Biochemist: The target is the FMN-binding protein MioC from Aeromonadales.

Target sequence: MSHFTLLVGSTLGNAEDLAEEMADQLQSAGHATVIHTSPQLDHILIAPDHYLLLVCSTHGAGDLPDNIQPLFNALQQQAPTLQGLSYLAAGLGDRSYDTFCHAIQRLDQQLVSLGAERIGDRLEIDMSAGDPPEQQAQIWLDRCLNDAGIR

Starting minibinder: RNREYYKKRLEKQLERLPEVIAKYNYQKDLKKKTKDKKELKQVERKIRYYESAFDEIARTYKRAQ

In silico complex, binder last:
């Protein structure tokens, strides 16, 4: 059993709904989950068998949603060391924009710059493709956990 | 099929819409009062941010039909 902290950046509810689906998937696999829709630095726990899962949408010129912008600002301003943190990153975007999934990319880059290690590839879902995102996310999450040996 | 997914998605988006409109209107008003070029660029980025959220709702509406 592992512990997953889901940090959500969402303006219209898309990323929040996807995070709820991912949490259900993790719980069905025997893991503990907590979802934060107002993410803060003190929600990040660096410990064995604890993982962070970022789920974030992108709007406009690649800006972060308002509810996760304070976390991003705190990471930049305080520059905490995140060595030992393992995380997964999932983004929702629209490929018709040059800024496709830039919000999750910025969060991902910020975490790596502070010493965190990403598990698997960053997921980037094109919401303009017309298919609901849940199946793509489910397959990706299962793959990441299996490849990392997380039981 | 996907229509039912997008109908549920639209309902959630519409619950959030009044807040998004209020934030958009605040930035539009702020743009009228902002003289500093650096601050004005930030305000304009926020305006584009909310405009793209409106575009996403419109796309969801079309797919829910």
């Amino acid at each position: 059993m592992s512990h997953f902290t889901l940090l959500v950046g969402s303006t219209l509810g898309n990323a929040e709904d996807l995070a709820e689906e991912m949490a259900d998937q993790l719980q069905s696999a025997g893991h503990a989950t907590v979802i934060h829709t107002s993410p803060q630095l003190d929600h990040i726990l660096i410990a064995p068998d604890h993982y962070l899962l970022l789920v974030c949408s992108t709007h406009g010129a690649g800006d972060l949603p308002d509810n996760i912008q304070p976390l991003f600002n705190a990471l930049q301003q305080q520059a905490p060391t995140l060595q030992g943190l393992s995380y997964l990153a999932a983004g929702l975007g629209d490929r018709s924009y040059d800024t496709f999934c830039h919000a999750i990319q910025r969060l991902d880059q910020q975490l790596v710059s502070l010493g965190a290690e990403r598990i698997g590839d960053r997921l980037e879902i094109d919401m303009s493709a017309g298919d609901p995102p849940e199946q793509q996310a489910q397959i990706w999450l299962d793959r990441c956990l299996n490849d990392a040996g997380i039981r | 099929r996907n229509r039912e997914y997008y109908k549920k998605r639209l309902e959630k988006q519409l619950e959030r819409l009044p807040e998004v409109i209020a934030k958009y209107n605040y930035q539009k008003d702020l743009k009228k009062k902002t003289k500093d070029k650096k601050e004005l660029k930030q305000v304009e980025r926020k305006i584009r941010y909310y405009e793209s959220a409106f575009d996403e709702i419109a796309r969801t509406y079309k797919r829910a039909q």

Structural biologist: Every structure and change in binding we discuss is predicted, not measured.

Biochemist: The first trial puts asparagine in place of binder Tyr6, which touches target Gly130, and lysine in place of Arg59, which pairs with target Asp94. What's your verdict?

Structural biologist: Favourable; predicted binding goes up. Asn6 keeps the hydrogen bond to target Gly130's backbone, while Lys59 keeps the salt bridge and adds a hydrogen bond to target Ser96. Either edit could be responsible, and both enter the working design.

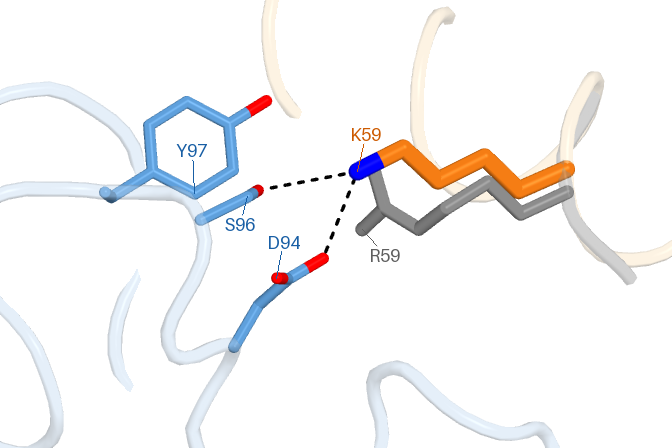
Lysine in place of Arg59 near target Asp94, Ser96 and Tyr97, with the old side chain gray, the new orange and the target's residues blue. Only one of the repeated predictions is pictured each time, with dashes for its possible hydrogen bonds; the description keeps to bonds found in a majority of the models.

Biochemist: Next is tyrosine in place of Arg45, which bonds to target Ala61 and Asp63, with asparagine in place of Glu56, which contacts target Leu12 and Asn14. What's that likely to do to binding?

Structural biologist: Likely diminish it greatly. The binder can't be placed reliably, so contacts can't tell us which edit is to blame.

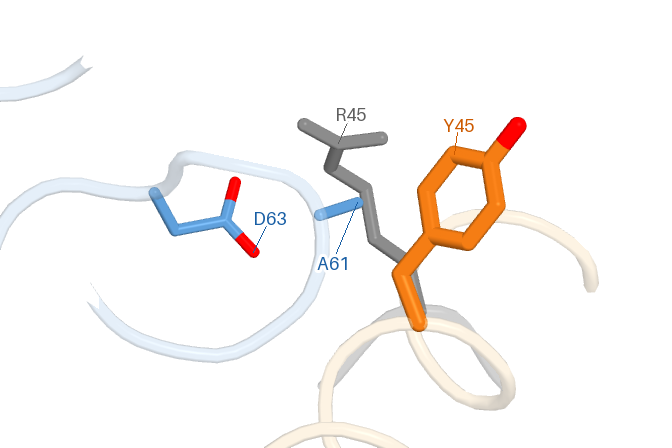
Tyrosine in place of Arg45, overlaid on the earlier pose, near target Ala61 and Asp63.

Biochemist: Binder Arg9 hydrogen-bonds to target Asn14. Does binding rise with proline in its place?

Structural biologist: No, it's predicted to fall sharply, and no trustworthy arrangement emerges. Proline can't supply that bond and probably disrupts the first helix.

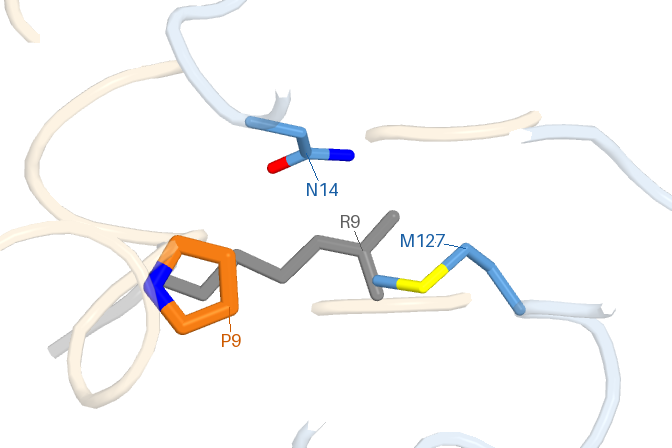
Proline in place of Arg9, overlaid on the earlier pose, near target Asn14 and Met127.

Biochemist: Binder Tyr49 hydrogen-bonds to target Thr11 and rests against His59, Asp63 and Pro65; binder Ile57 touches target Leu12. How do you judge phenylalanine in place of Tyr49 with valine in place of Ile57?

Structural biologist: Favourably; modelled binding goes up. Phe49 loses the hydrogen bond but adds target Leu64 to its packing, and Val57 still meets target Leu12. The hydroxyl seems dispensable, though neither edit is tested alone. Both carry forward.

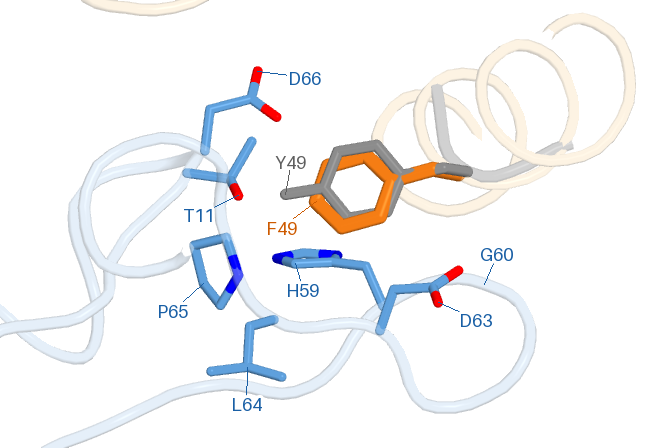
Phenylalanine in place of Tyr49, among target Thr11, His59, Asp63, Leu64 and Pro65.

Biochemist: Binder Tyr5 lies along target Gly130 through Pro133. What is isoleucine in its place likely to do?

Structural biologist: Likely weaken binding a great deal. Ile5 reaches only target Pro132, and binder Asn2, Asn6 and Arg9 lose hydrogen bonds. The broad ring may seat this whole end of the helix.

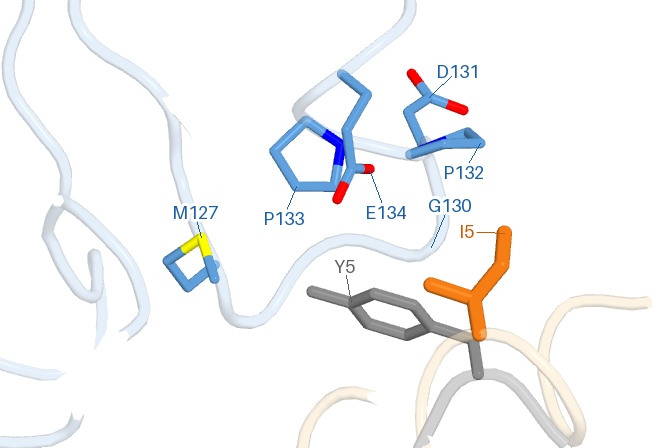
Isoleucine in place of Tyr5, beside target Gly130 through Pro133.

Biochemist: Does binding rise with tryptophan in place of Phe49, which nestles against target His59 and Asp63 through Pro65?

Structural biologist: No, it falls steeply in the prediction. Trp49 trades target Asp63 and Leu64 for Thr11 and Asp66, and binder Lys23 loses its salt bridge. The larger ring probably fits this site poorly.

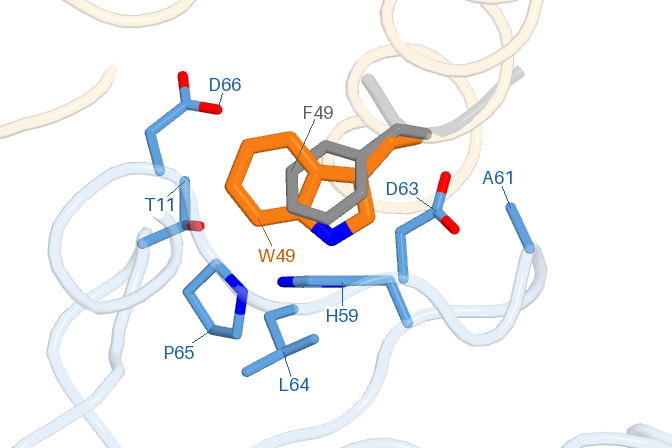
Tryptophan in place of Phe49, among target Thr11, His59 and Asp63 through Asp66.

Biochemist: What's your verdict on phenylalanine in place of Ser52, which touches target Tyr97 and hydrogen-bonds to target Gly60's backbone?

Structural biologist: Unfavourable; computed binding goes down. The ring contacts target Gly60, Ala61 and Tyr97, but that apparently doesn't repay the lost hydrogen bond.

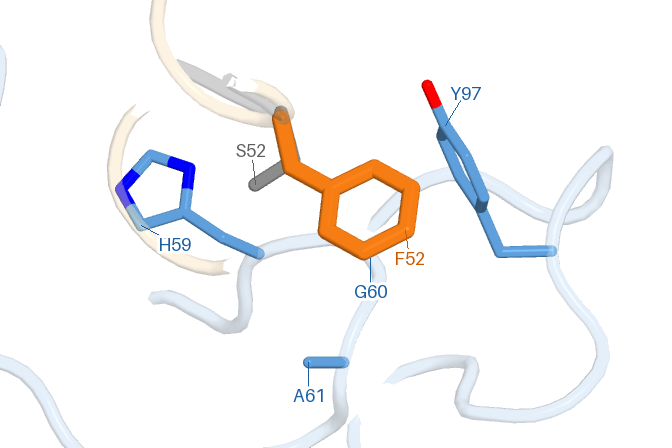
Phenylalanine in place of Ser52, near target Gly60, Ala61 and Tyr97.

Biochemist: What would you expect from tyrosine in place of Arg9, the partner of target Asn14?

Structural biologist: Much weaker predicted binding, with no dependable placement to inspect. Since proline also fares badly here, arginine's long, charged, hydrogen-bonding side chain probably matters in itself.

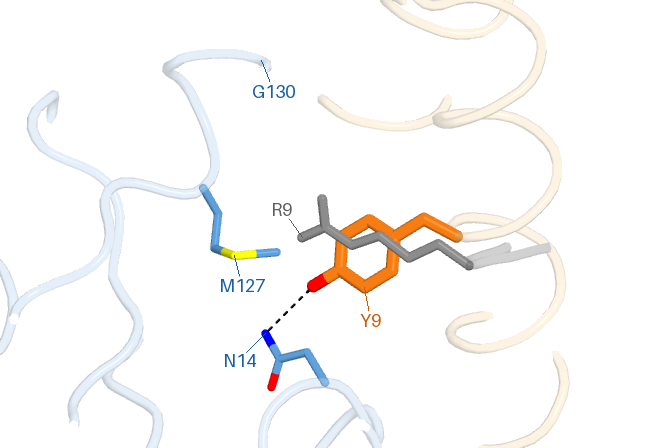
Tyrosine in place of Arg9, near target Asn14, Met127 and Gly130.

Biochemist: Binder Val20 only grazes target Thr11 and Leu12. Does alanine in its place raise binding?

Structural biologist: No, predicted binding drops a long way. Ala20 makes no lasting target contact, and binder Arg45 and Phe49 lose some packing. Valine may brace nearby side chains, but the contacts don't fully explain so large a loss.

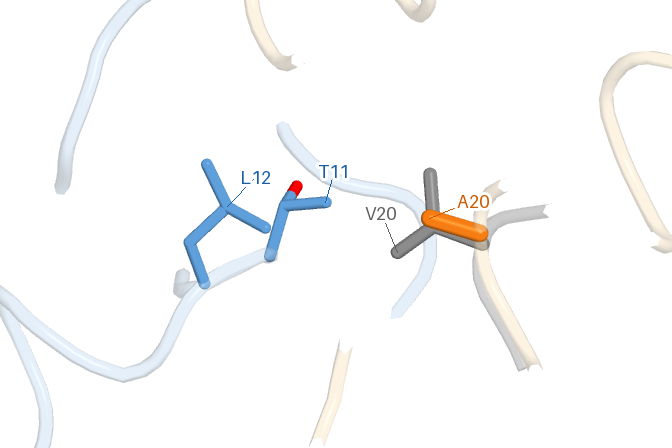
Alanine in place of Val20, near target Thr11 and Leu12.

Biochemist: Binder Arg48 only brushes target Gly60. How do you rate phenylalanine in its place?

Structural biologist: Favourably; binding is expected to go up. Phe48 lies against target Gly60, Ala61 and Tyr97, plausibly covering loop surface that the flexible arginine leaves exposed. It joins the working design.

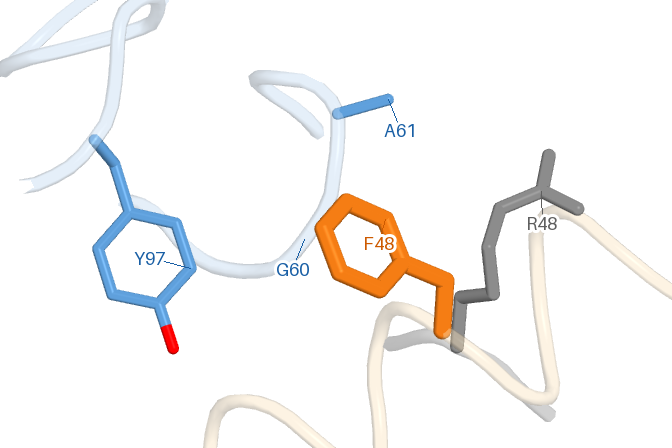
Phenylalanine in place of Arg48, near target Gly60, Ala61 and Tyr97.

Biochemist: Now alanine in place of Val20, beside target Thr11 and Leu12, comes with arginine in place of Lys23, which pairs with target Asp66. What's the likely effect?

Structural biologist: Likely diminished binding. Arg23 keeps the salt bridge, but Ala20 has no stable target contact and binder Arg45 again loses packing. Given its showing alone, alanine is the likelier cause.

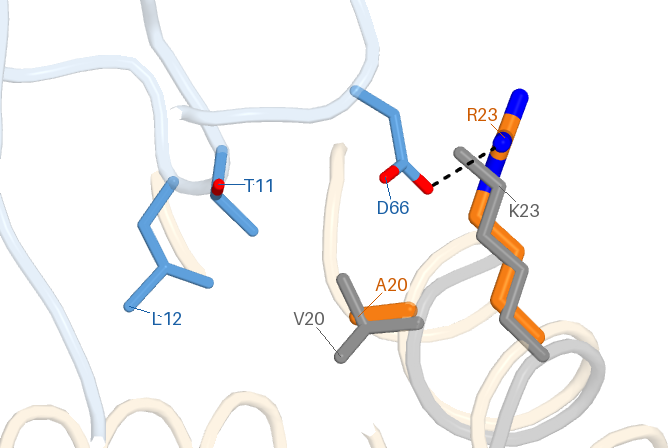
Alanine in place of Val20 and arginine in place of Lys23, near target Thr11, Leu12 and Asp66.

Biochemist: Does binding rise with phenylalanine in place of Ala53, which sits against target Leu12?

Structural biologist: No, modelled binding falls heavily. The ring adds contacts with target Thr11 and His59, yet binder Tyr5 and Arg45 lose packing. Bulk here may push the binder out of position.

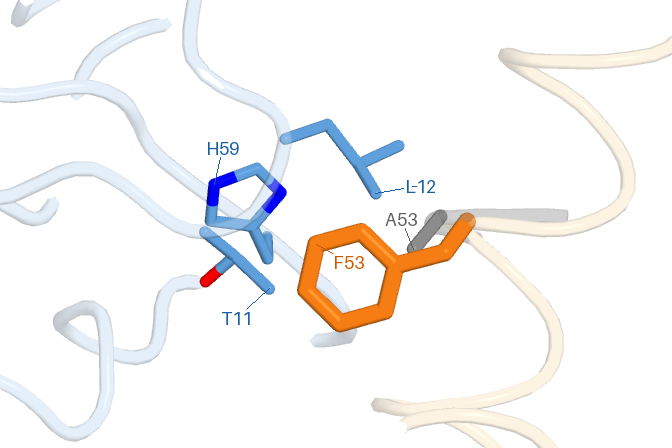
Phenylalanine in place of Ala53, near target Thr11, Leu12 and His59.

Biochemist: Binder Lys59 bonds to target Asp94 and Ser96, and binder Arg63 contacts target Ser128 through Gly130. Your verdict on tyrosine in place of Lys59 with proline in place of Arg63?

Structural biologist: Strongly unfavourable; predicted binding goes far down. Tyr59 hydrogen-bonds to target Asp94 without the charge pairing, Pro63 loses hold of the target, and the first helix's contacts shift. Lost charge and helix distortion could both contribute.

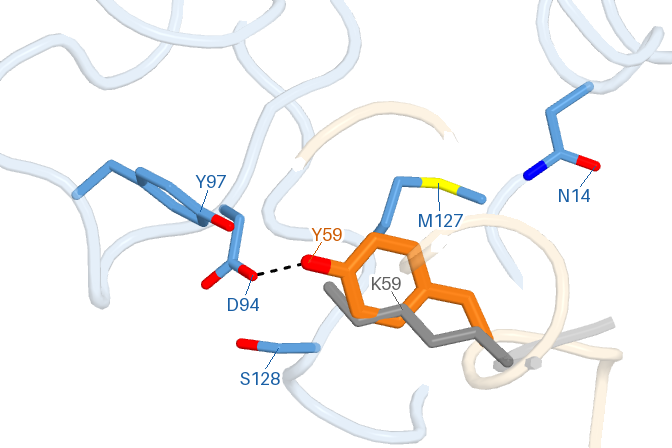
Tyrosine in place of Lys59, with the old binder overlaid on the new pose, near target Asp94, Met127 and Ser128.

Biochemist: Take methionine in place of Asn2, which hydrogen-bonds to target Asp131, and glutamine in place of Ala53, against target Leu12. What's likely to happen?

Structural biologist: Binding is expected to diminish. Met2 touches target Gly130 but gives up the hydrogen bond, while Gln53 extends to target Thr11 and His59. Crowding would match the phenylalanine result there, though the edits' effects can't be separated.

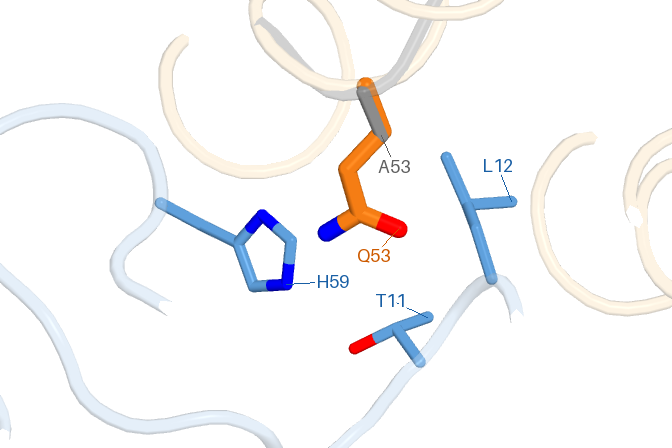
Glutamine in place of Ala53, near target Thr11, Leu12 and His59.

Biochemist: Binder Arg45 bonds to target Ala61 and Asp63, and binder Phe48 covers target Gly60, Ala61 and Tyr97. Does binding rise with tyrosine in place of each?

Structural biologist: No, computed binding falls sharply. Tyr45 offers target Asp63 a hydrogen bond instead of a salt bridge, and Tyr48 retains only target Ala61. Both trials replacing Arg45 fare badly, suggesting its charge matters, but neither isolates it.

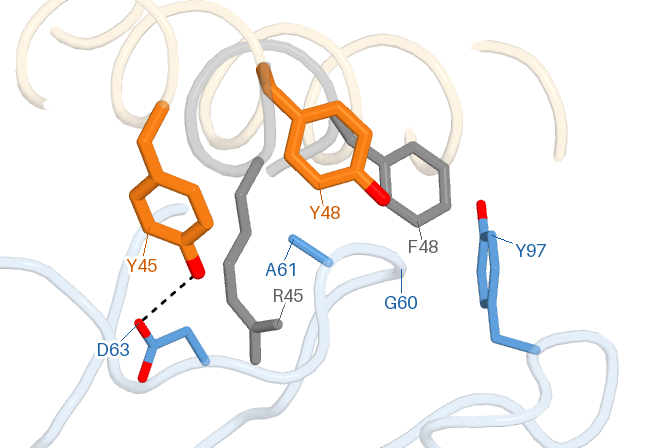
Tyrosines in place of Arg45 and Phe48, near target Gly60, Ala61, Asp63 and Tyr97.

Biochemist: Binder Arg16 rests on target Leu12 and Gly13 and forms a salt bridge with target Glu16. What verdict would you give phenylalanine in its place?

Structural biologist: Favourable; predicted binding goes up. Phe16 keeps the packing without the salt bridge, and binder Arg9 gains one with target Asp17. A ring probably suits this nonpolar patch better, and the edit stays.

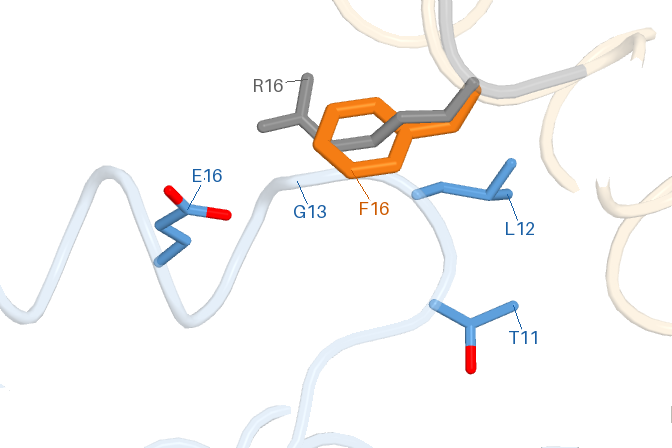
Phenylalanine in place of Arg16, near target Leu12, Gly13 and Glu16.

Biochemist: Which design ranks best overall?

Structural biologist: The one carrying Asn6, Phe16, Phe48, Phe49, Val57 and Lys59. Its interface is modelled with confidence, and its predicted binding is far better than the starting design's.

Final sequence: RNREYNKKRLEKQLEFLPEVIAKYNYQKDLKKKTKDKKELKQVERKIFFYESAFDEVAKTYKRAQ

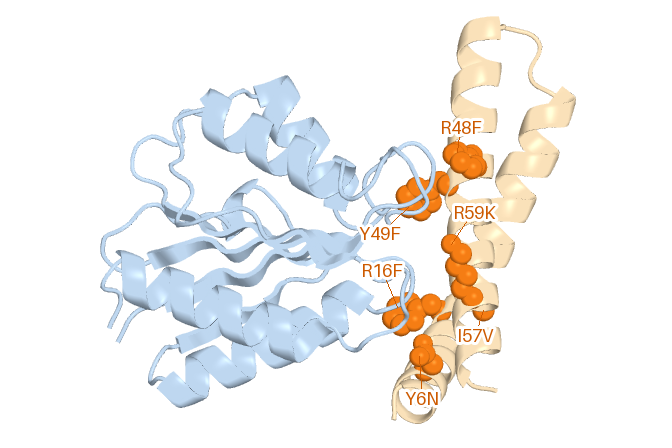
The final complex, with the target pale blue, the binder pale orange and side chains that differ from the start as orange spheres.

Biochemist: So what does this target want from a binder?

Structural biologist: The predictions favour aromatic rings against its loops: Tyr5 along target Gly130 through Pro133, Phe16 on target Leu12 and Gly13, Phe48 by target Ala61 and Tyr97, and Phe49 by target His59 and Pro65. Around them, they favour Arg9 reaching target Asn14 and Asp17. The best design also keeps positive charges at binder positions 23, 45 and 59, facing target Asp66, Asp63 and Asp94, though none is tested alone.

On the binder, they favour keeping Ser52 and Ala53 small and retaining Val20. They argue against proline in these helices, tryptophan at 49 and isoleucine at 5, and against bulk that gains local contacts at the cost of those already in place.